Mutational variants of a minibinder designed against phosphoribosyl-ATP pyrophosphatase

The target was phosphoribosyl-ATP pyrophosphatase from Pseudomonas savastanoi pv. phaseolicola.

Target sequence: MTDTLSRLAEVLESRKDAAADSSYVASLYHKGLNKILEKLGEESIETIIAAKDAAVSGDCSDVIYETADLWFHSMVMLAALGQHPQAVLDELDRRFGLSGHAEKAARTAE

Starting binder sequence: SAEERRLARIARLVAERIEYESRLAPMSREDKEIIHAGMIFLGAATPLSPEEIAGAAERVLRRRVRRLRRLRRAQA

Backbone model:
Amino acid sequence: MTDTLSRLAEVLESRKDAAADSSYVASLYHKGLNKILEKLGEESIETIIAAKDAAVSGDCSDVIYETADLWFHSMVMLAALGQHPQAVLDELDRRFGLSGHAEKAARTAE
Amino acid sequence: SAEERRLARIARLVAERIEYESRLAPMSREDKEIIHAGMIFLGAATPLSPEEIAGAAERVLRRRVRRLRRLRRAQA
């Protein structure tokens, strides 16, 4: 799991310097934060609707698809704000690891 | 106020798009309400123009139409 998100984060960083018409992500960076937020809003709505469908049908393929789009655009948003998406993973690790163990590891491992 | 007029225009354009696109596949009242409320929120939370919000609504609605057609086929 972490390898996939890390690889995606590297791709998103590499596209900051790319020509606007060279990829979808490059075009989003060029258009700016409001365009990225527009996409985040769209994917949020899509995810909500897909989740409600899945609750009735038992088929989660659409909600998985939309959740991936939501995560993707959230990571683009973070990159556009100068934050590495790894920062979100670090925050989740802080919340879900044993707090004393995770905190101790962060102080001593580096 | 100008903001009230902008949000009112957004509400109208989104409602018109919902009406148009819902003729392409039956959408539930709940779906329409979620999409309408979501687009109003997006308009309130961003400086996007009413036309930009209407475009976002169009994309969401067209995705919903495709998904409804697929779900009906799967339930046949």
């Amino acid at each position: 799991m972490t390898d996939t998100l890390s690889r995606l984060a590297e791709v998103l960083e590499s596209r900051k310097d790319a020509a606007a018409d060279s990829s979808y992500v490059a075009s989003l960076y060029h258009k700016g934060l409001n365009k990225i937020l527009e996409k985040l809003g769209e994917e949020s709505i899509e995810t909500i609707i897909a989740a409600k469908d899945a609750a009735v049908s038992g088929d989660c393929s659409d909600v998985i698809y939309e959740t991936a789009d939501l995560w993707f655009h959230s990571m683009v948003m973070l990159a556009a704000l100068g934050q590495h998406p790894q920062a979100v993973l670090d925050e989740l690790d802080r919340r879900f690891g044993l707090s004393g163990h995770a905190e101790k590891a962060a102080r001593t491992a580096e | 106020s100008a903001e009230e007029r902008r949000l009112a225009r957004i509400a109208r354009l989104v409602a018109e798009r919902i009406e148009y696109e819902s003729r392409l596949a039956p959408m539930s009242r709940e779906d329409k309400e979620i999409i309408h409320a979501g687009m109003i929120f997006l308009g309130a939370a961003t400086p996007l123009s009413p036309e930009e919000i209407a475009g976002a609504a169009e994309r969401v609605l067209r995705r919903r139409v495709r998904r409804l057609r697929r779900l009906r086929r799967a339930q046949a």

All structures and outcomes described here are computed predictions, and none was measured in a laboratory.

Variant 1. With the starting design as the baseline, M39Y replaced a methionine in binder helix 2 that lay against target Ile45. Predicted binding was weaker. The variant could not be placed on the target with confidence, possibly because a rigid aromatic ring fits poorly where a flexible chain had been.

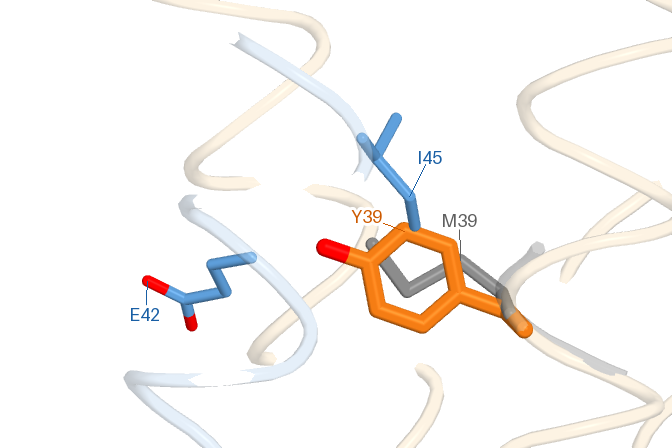
The M39Y site with target Glu42 and Ile45, showing the old side chain in gray, the new one in orange and target residues in blue. Throughout, dashed lines are the polar contacts of just the one model drawn; the discussion ignores those that don't recur across predictions.

Variant 2. R63K altered a helix 3 arginine that rested on target Glu46 and formed a salt bridge with Glu66. Predicted binding was stronger, and this variant became the baseline. Lys63 kept both interactions and also paired with Glu46, suggesting that its compact charged tip sits well between these carboxylates.

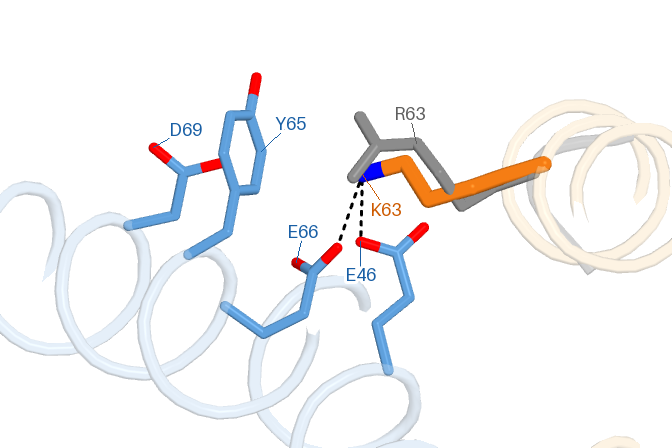
R63K with target Glu46, Tyr65, Glu66 and Asp69.

Variant 3. L48Q and L71Q were made together. Binder loop residue Leu48 had touched target Asn34 and Glu38, while Leu71 in helix 3 had no consistent partner. The pair strengthened predicted binding and was carried forward. Gln48 stayed against Asn34 and hydrogen-bonded to Glu38, and Gln71 hydrogen-bonded to target Asp53, although binder Ala56 left target Glu42. Amides probably suit these acidic surroundings better than leucine, but neither mutation can be credited separately.

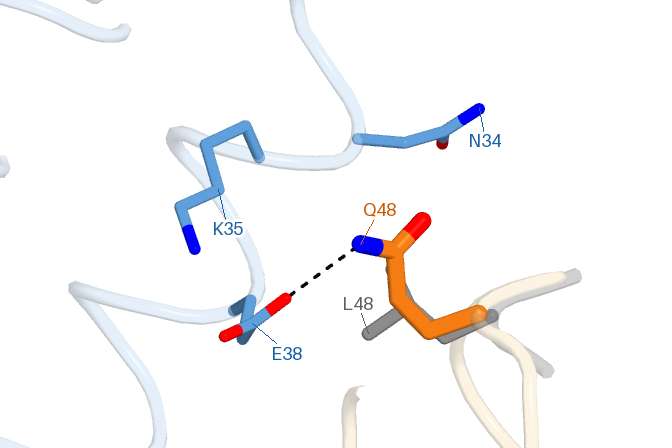
L48Q with target Asn34, Lys35 and Glu38.

Variant 4. K63H exchanged the binder lysine that bridged target Glu46 and Glu66. Predicted binding weakened. His63 touched both and hydrogen-bonded to Glu66, but the salt bridges disappeared, as did that between binder Arg70 and target Asp62. A mostly neutral histidine is probably a poor substitute for a full positive charge here.

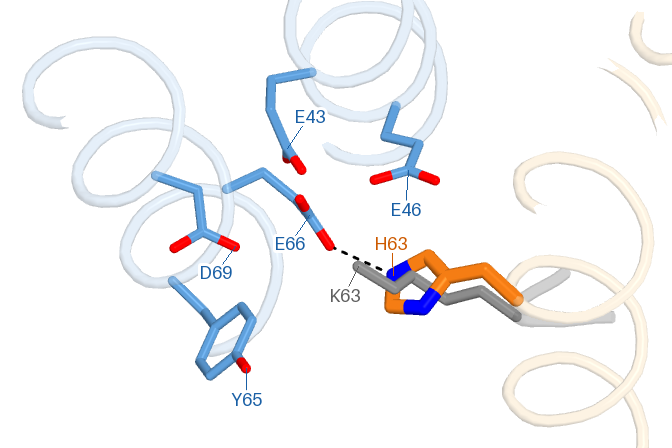
K63H with target Glu43, Glu46, Tyr65, Glu66 and Asp69.

Variant 5. Q48N and Q71M changed the binder glutamines that hydrogen-bonded to target Glu38 and Asp53, respectively. Predicted binding was essentially unchanged, and the baseline was retained. Asn48 bonded to Glu38 and the backbone of target Asn34, whereas Met71 simply leaned on Asp53. Either both positions tolerate some variation, or a gain offset a loss.

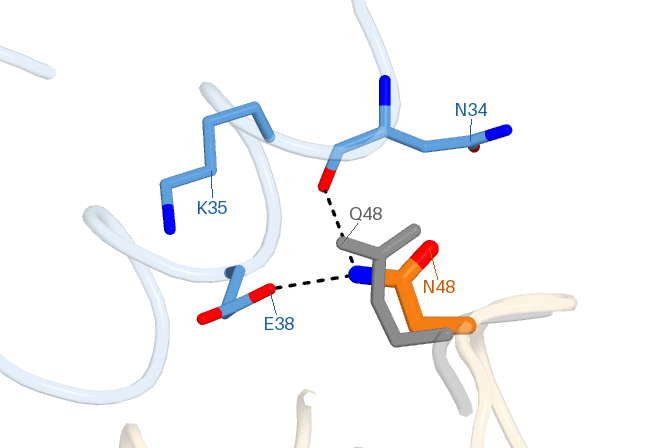
Q48N with target Asn34, Lys35 and Glu38.

Variant 6. R64N shortened a helix 3 residue that lay over target Ile49 and formed a salt bridge with Asp53. Predicted binding was much weaker. Asn64 still met Ile49 but no longer engaged Asp53, which suggests that this position needs reach and positive charge as well as packing.

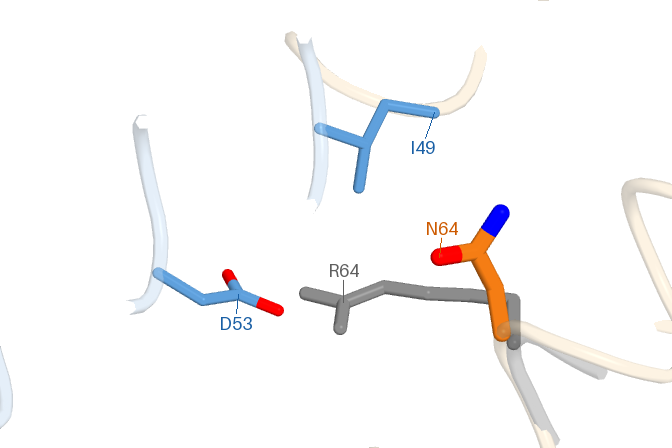
R64N with target Ile49 and Asp53.

Variant 7. L42A trimmed the helix 2 leucine seated against target Glu38 and Gly41. The result was far weaker predicted binding. No reliable binding arrangement emerged. Because glycine has no side chain, the binder probably must supply the bulk at this spot, and alanine offers little.

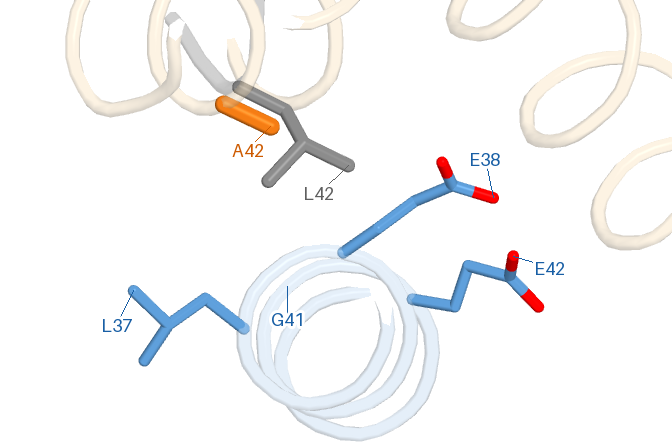
L42A with target Leu37, Glu38, Gly41 and Glu42.

Variant 8. G38L in helix 2 was combined with E52N in helix 3. Binder Gly38 had only grazed target Ile45, and binder Glu52 had only grazed target Glu38. Predicted binding became much weaker. Leu38 packed against Ile45 and binder Thr46 met target Leu37, but binder Ile34 lost target Ile49, while Asn52 remained marginal. The added bulk may have displaced helix 2, although the mutations were not separated.

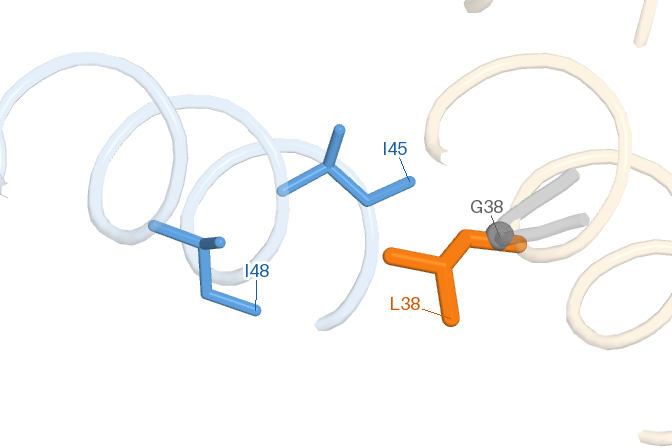
G38L with target Ile45 and Ile48.

Variant 9. R59F replaced a helix 3 arginine that formed salt bridges with target Glu38 and Glu42, despite lying near the like-charged Lys35 and Lys39. This greatly weakened predicted binding. Phe59 merely brushed target Glu42 and Glu46. The lost salt bridges apparently outweighed any relief from repulsion.

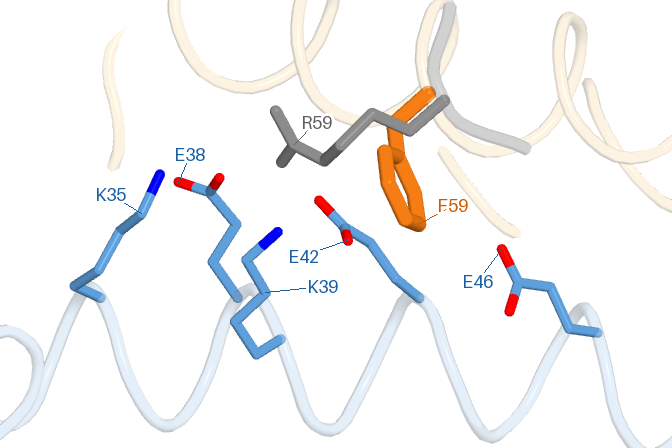
R59F with target Lys35, Glu38, Lys39, Glu42 and Glu46.

Variant 10. L42G removed the binder side chain that rested on target Glu38 and Gly41. Predicted binding was far weaker than for the baseline. As with alanine, the binder's placement was uncertain. Lost packing could explain both results, and glycine may also loosen the helix.

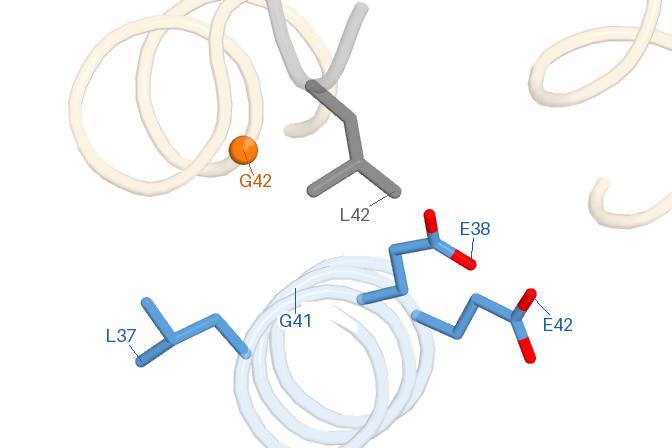
L42G with target Leu37, Glu38, Gly41 and Glu42.

Variant 11. V60N put an amide in place of the helix 3 valine that nestled against target Glu42 and Glu46. A large weakening of predicted binding followed. No dependable model of the complex was obtained. Valine may fit the nonpolar stems of these glutamates, where a buried amide would lack hydrogen-bond partners.

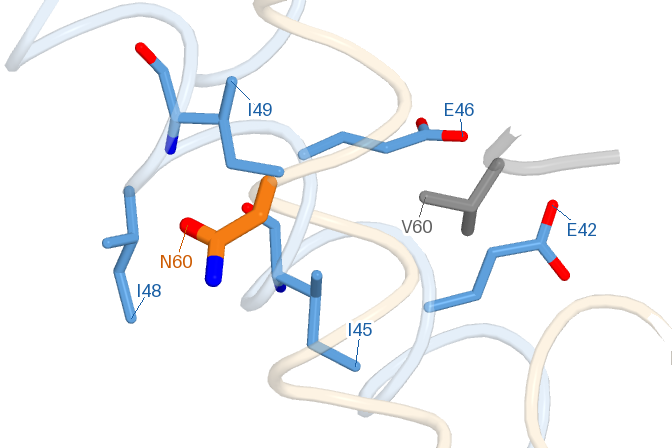
The V60N variant laid onto the earlier design's pose, with target Glu42, Ile45, Glu46, Ile48 and Ile49.

Variant 12. R59K kept the positive charge of the binder arginine paired with target Glu38 and Glu42. Predicted binding was much weaker. Lys59 formed neither salt bridge yet remained near target Lys35 and Lys39. Taken with the phenylalanine result, this suggests a need for arginine's length and broad guanidinium group, beyond charge alone.

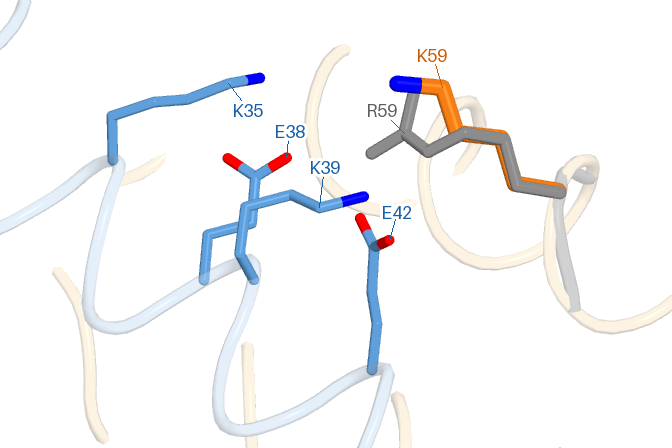
R59K with target Lys35, Glu38, Lys39 and Glu42.

Variant 13. R64K and R67I were introduced together in helix 3. Binder Arg64 had contacted target Ile49 and Asp53, and Arg67 had formed salt bridges with target Asp62 and Glu66. The combination gave weaker predicted binding. Lys64 preserved the arginine's contacts, but Ile67 scarcely reached Asp62. Binder Gln71 also lost its bond to Asp53, and binder Asp31 came near that like charge. Losing the Arg67 salt bridges is a plausible cause, though it was not tested alone.

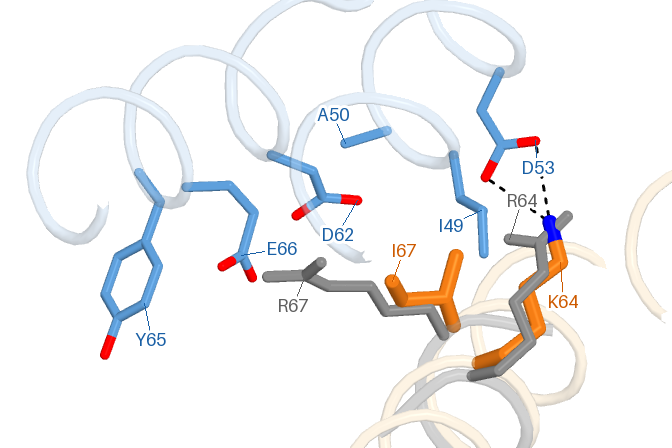
R67I and R64K with target Ile49, Ala50, Asp53, Asp62, Tyr65 and Glu66.

Variant 14. M39Q substituted a polar residue of similar length for the binder methionine on target Ile45. Predicted binding weakened sharply. Gln39 still touched Ile45, but binder Leu42 lost target Gly41, and binder Ile34 gained target Ile48. Considered alongside tyrosine, this suggests that Ile45 prefers a partner that is both flexible and nonpolar.

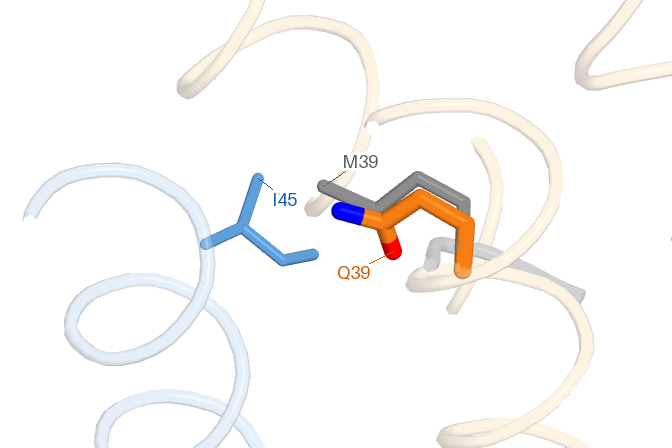
M39Q with target Ile45.

Variant 15. L42V placed a smaller, branched side chain at the binder position facing target Glu38 and Gly41. This made predicted binding stronger, and the variant became the baseline. Val42 had the same partners as leucine, so the contacts do not explain the gain. Valine may fit more snugly while retaining bulk that alanine and glycine lack.

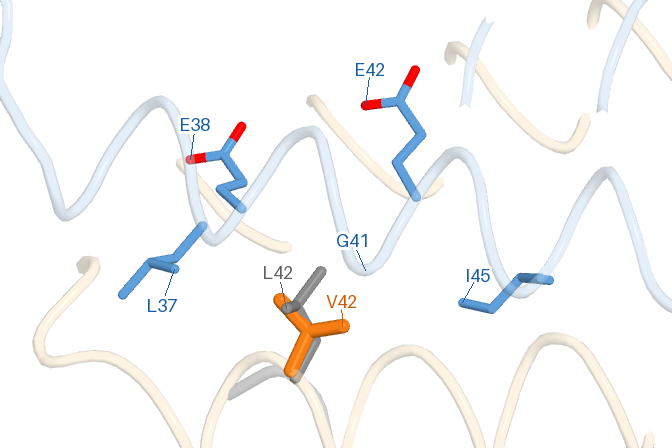
L42V with target Leu37, Glu38, Gly41, Glu42 and Ile45.

Variant 16. D31N and I35F both lay in binder helix 2, where Asp31 had skimmed target Ile49 and Ile35 had packed against it. Predicted binding was far weaker. Asn31 met Ile49 and hydrogen-bonded to target Asp53, and Phe35 spanned target Ile45 and Ile49. However, binder Ile34, Gln48 and Ala56 lost their packing against target Ile49, Asn34 and Glu38, respectively. The larger ring may have shifted the binder, but neither mutation was isolated.

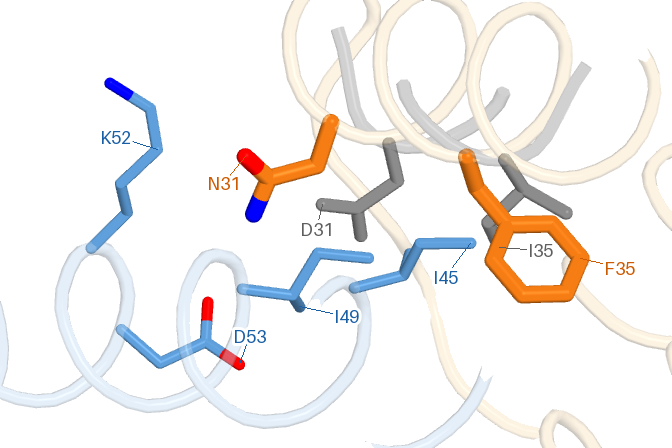
I35F and D31N with target Ile45, Ile49, Lys52 and Asp53.

Variant 17. E30D was paired with R59K. Glu30 in binder helix 2 had packed and formed a salt bridge with target Lys52, while Arg59 had bridged target Glu38 and Glu42. Much weaker binding was predicted. Asp30 kept its salt bridge without the packing, and Lys59 again lost both acidic partners. R59K alone had been very damaging on the previous baseline, so it may account for this result.

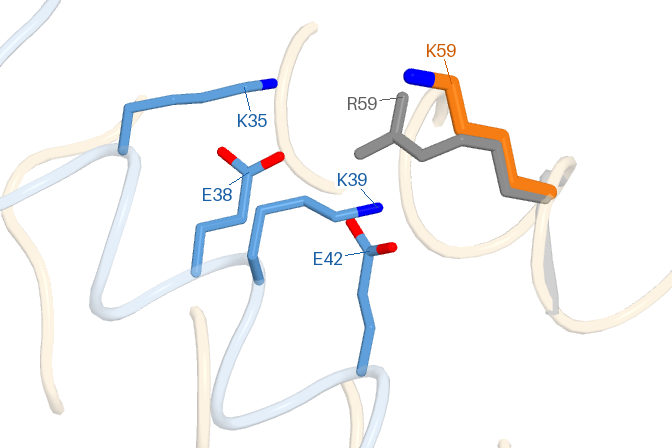
R59K with target Lys35, Glu38, Lys39 and Glu42.

The best design was variant 15, which carried L42V, L48Q, R63K and L71Q. Its interface was modelled with confidence, and its predicted binding was far stronger than that of the starting design.

Final binder sequence: SAEERRLARIARLVAERIEYESRLAPMSREDKEIIHAGMIFVGAATPQSPEEIAGAAERVLRKRVRRLRRQRRAQA

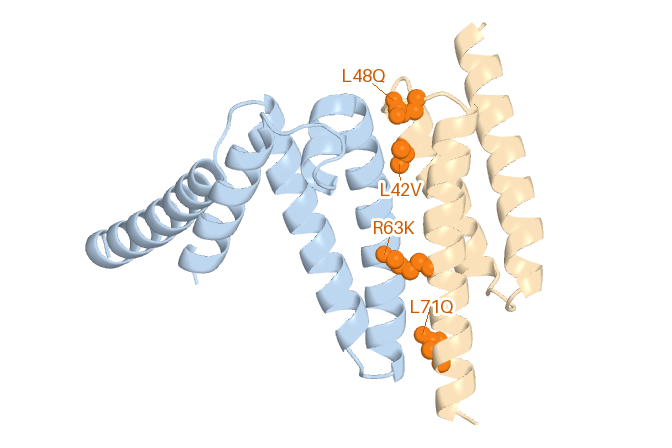
The final complex, with the target in pale blue, the binder in pale orange and side chains that differ from the start as orange spheres.

Against this acidic, helical target surface, the predictions favor positive charges along binder helix 3. These include arginine at 59 for target Glu38 and Glu42, lysine at 63 for Glu46 and Glu66, and a long basic residue at 64 for Asp53. Binder Arg67 and Arg70 extended the pairing to target Asp62, and binder Glu30 complemented target Lys52, although these were not tested individually.

The predictions also favor closely fitting nonpolar side chains: binder Met39 on target Ile45, Ile34 and Ile35 on target Ile49, Val42 over target Gly41, and Val60 against target Glu42 and Glu46. Glutamines at binder positions 48 and 71 helped as a pair, but alternatives were tolerated. The changes to avoid are removing the helix 3 charges, exchanging Arg59 for lysine, placing polar residues at 39 or 60, and shrinking 42 below valine. Added bulk at binder positions 35 and 38 is also suspect, since it accompanied weaker predicted binding even when it created new contacts.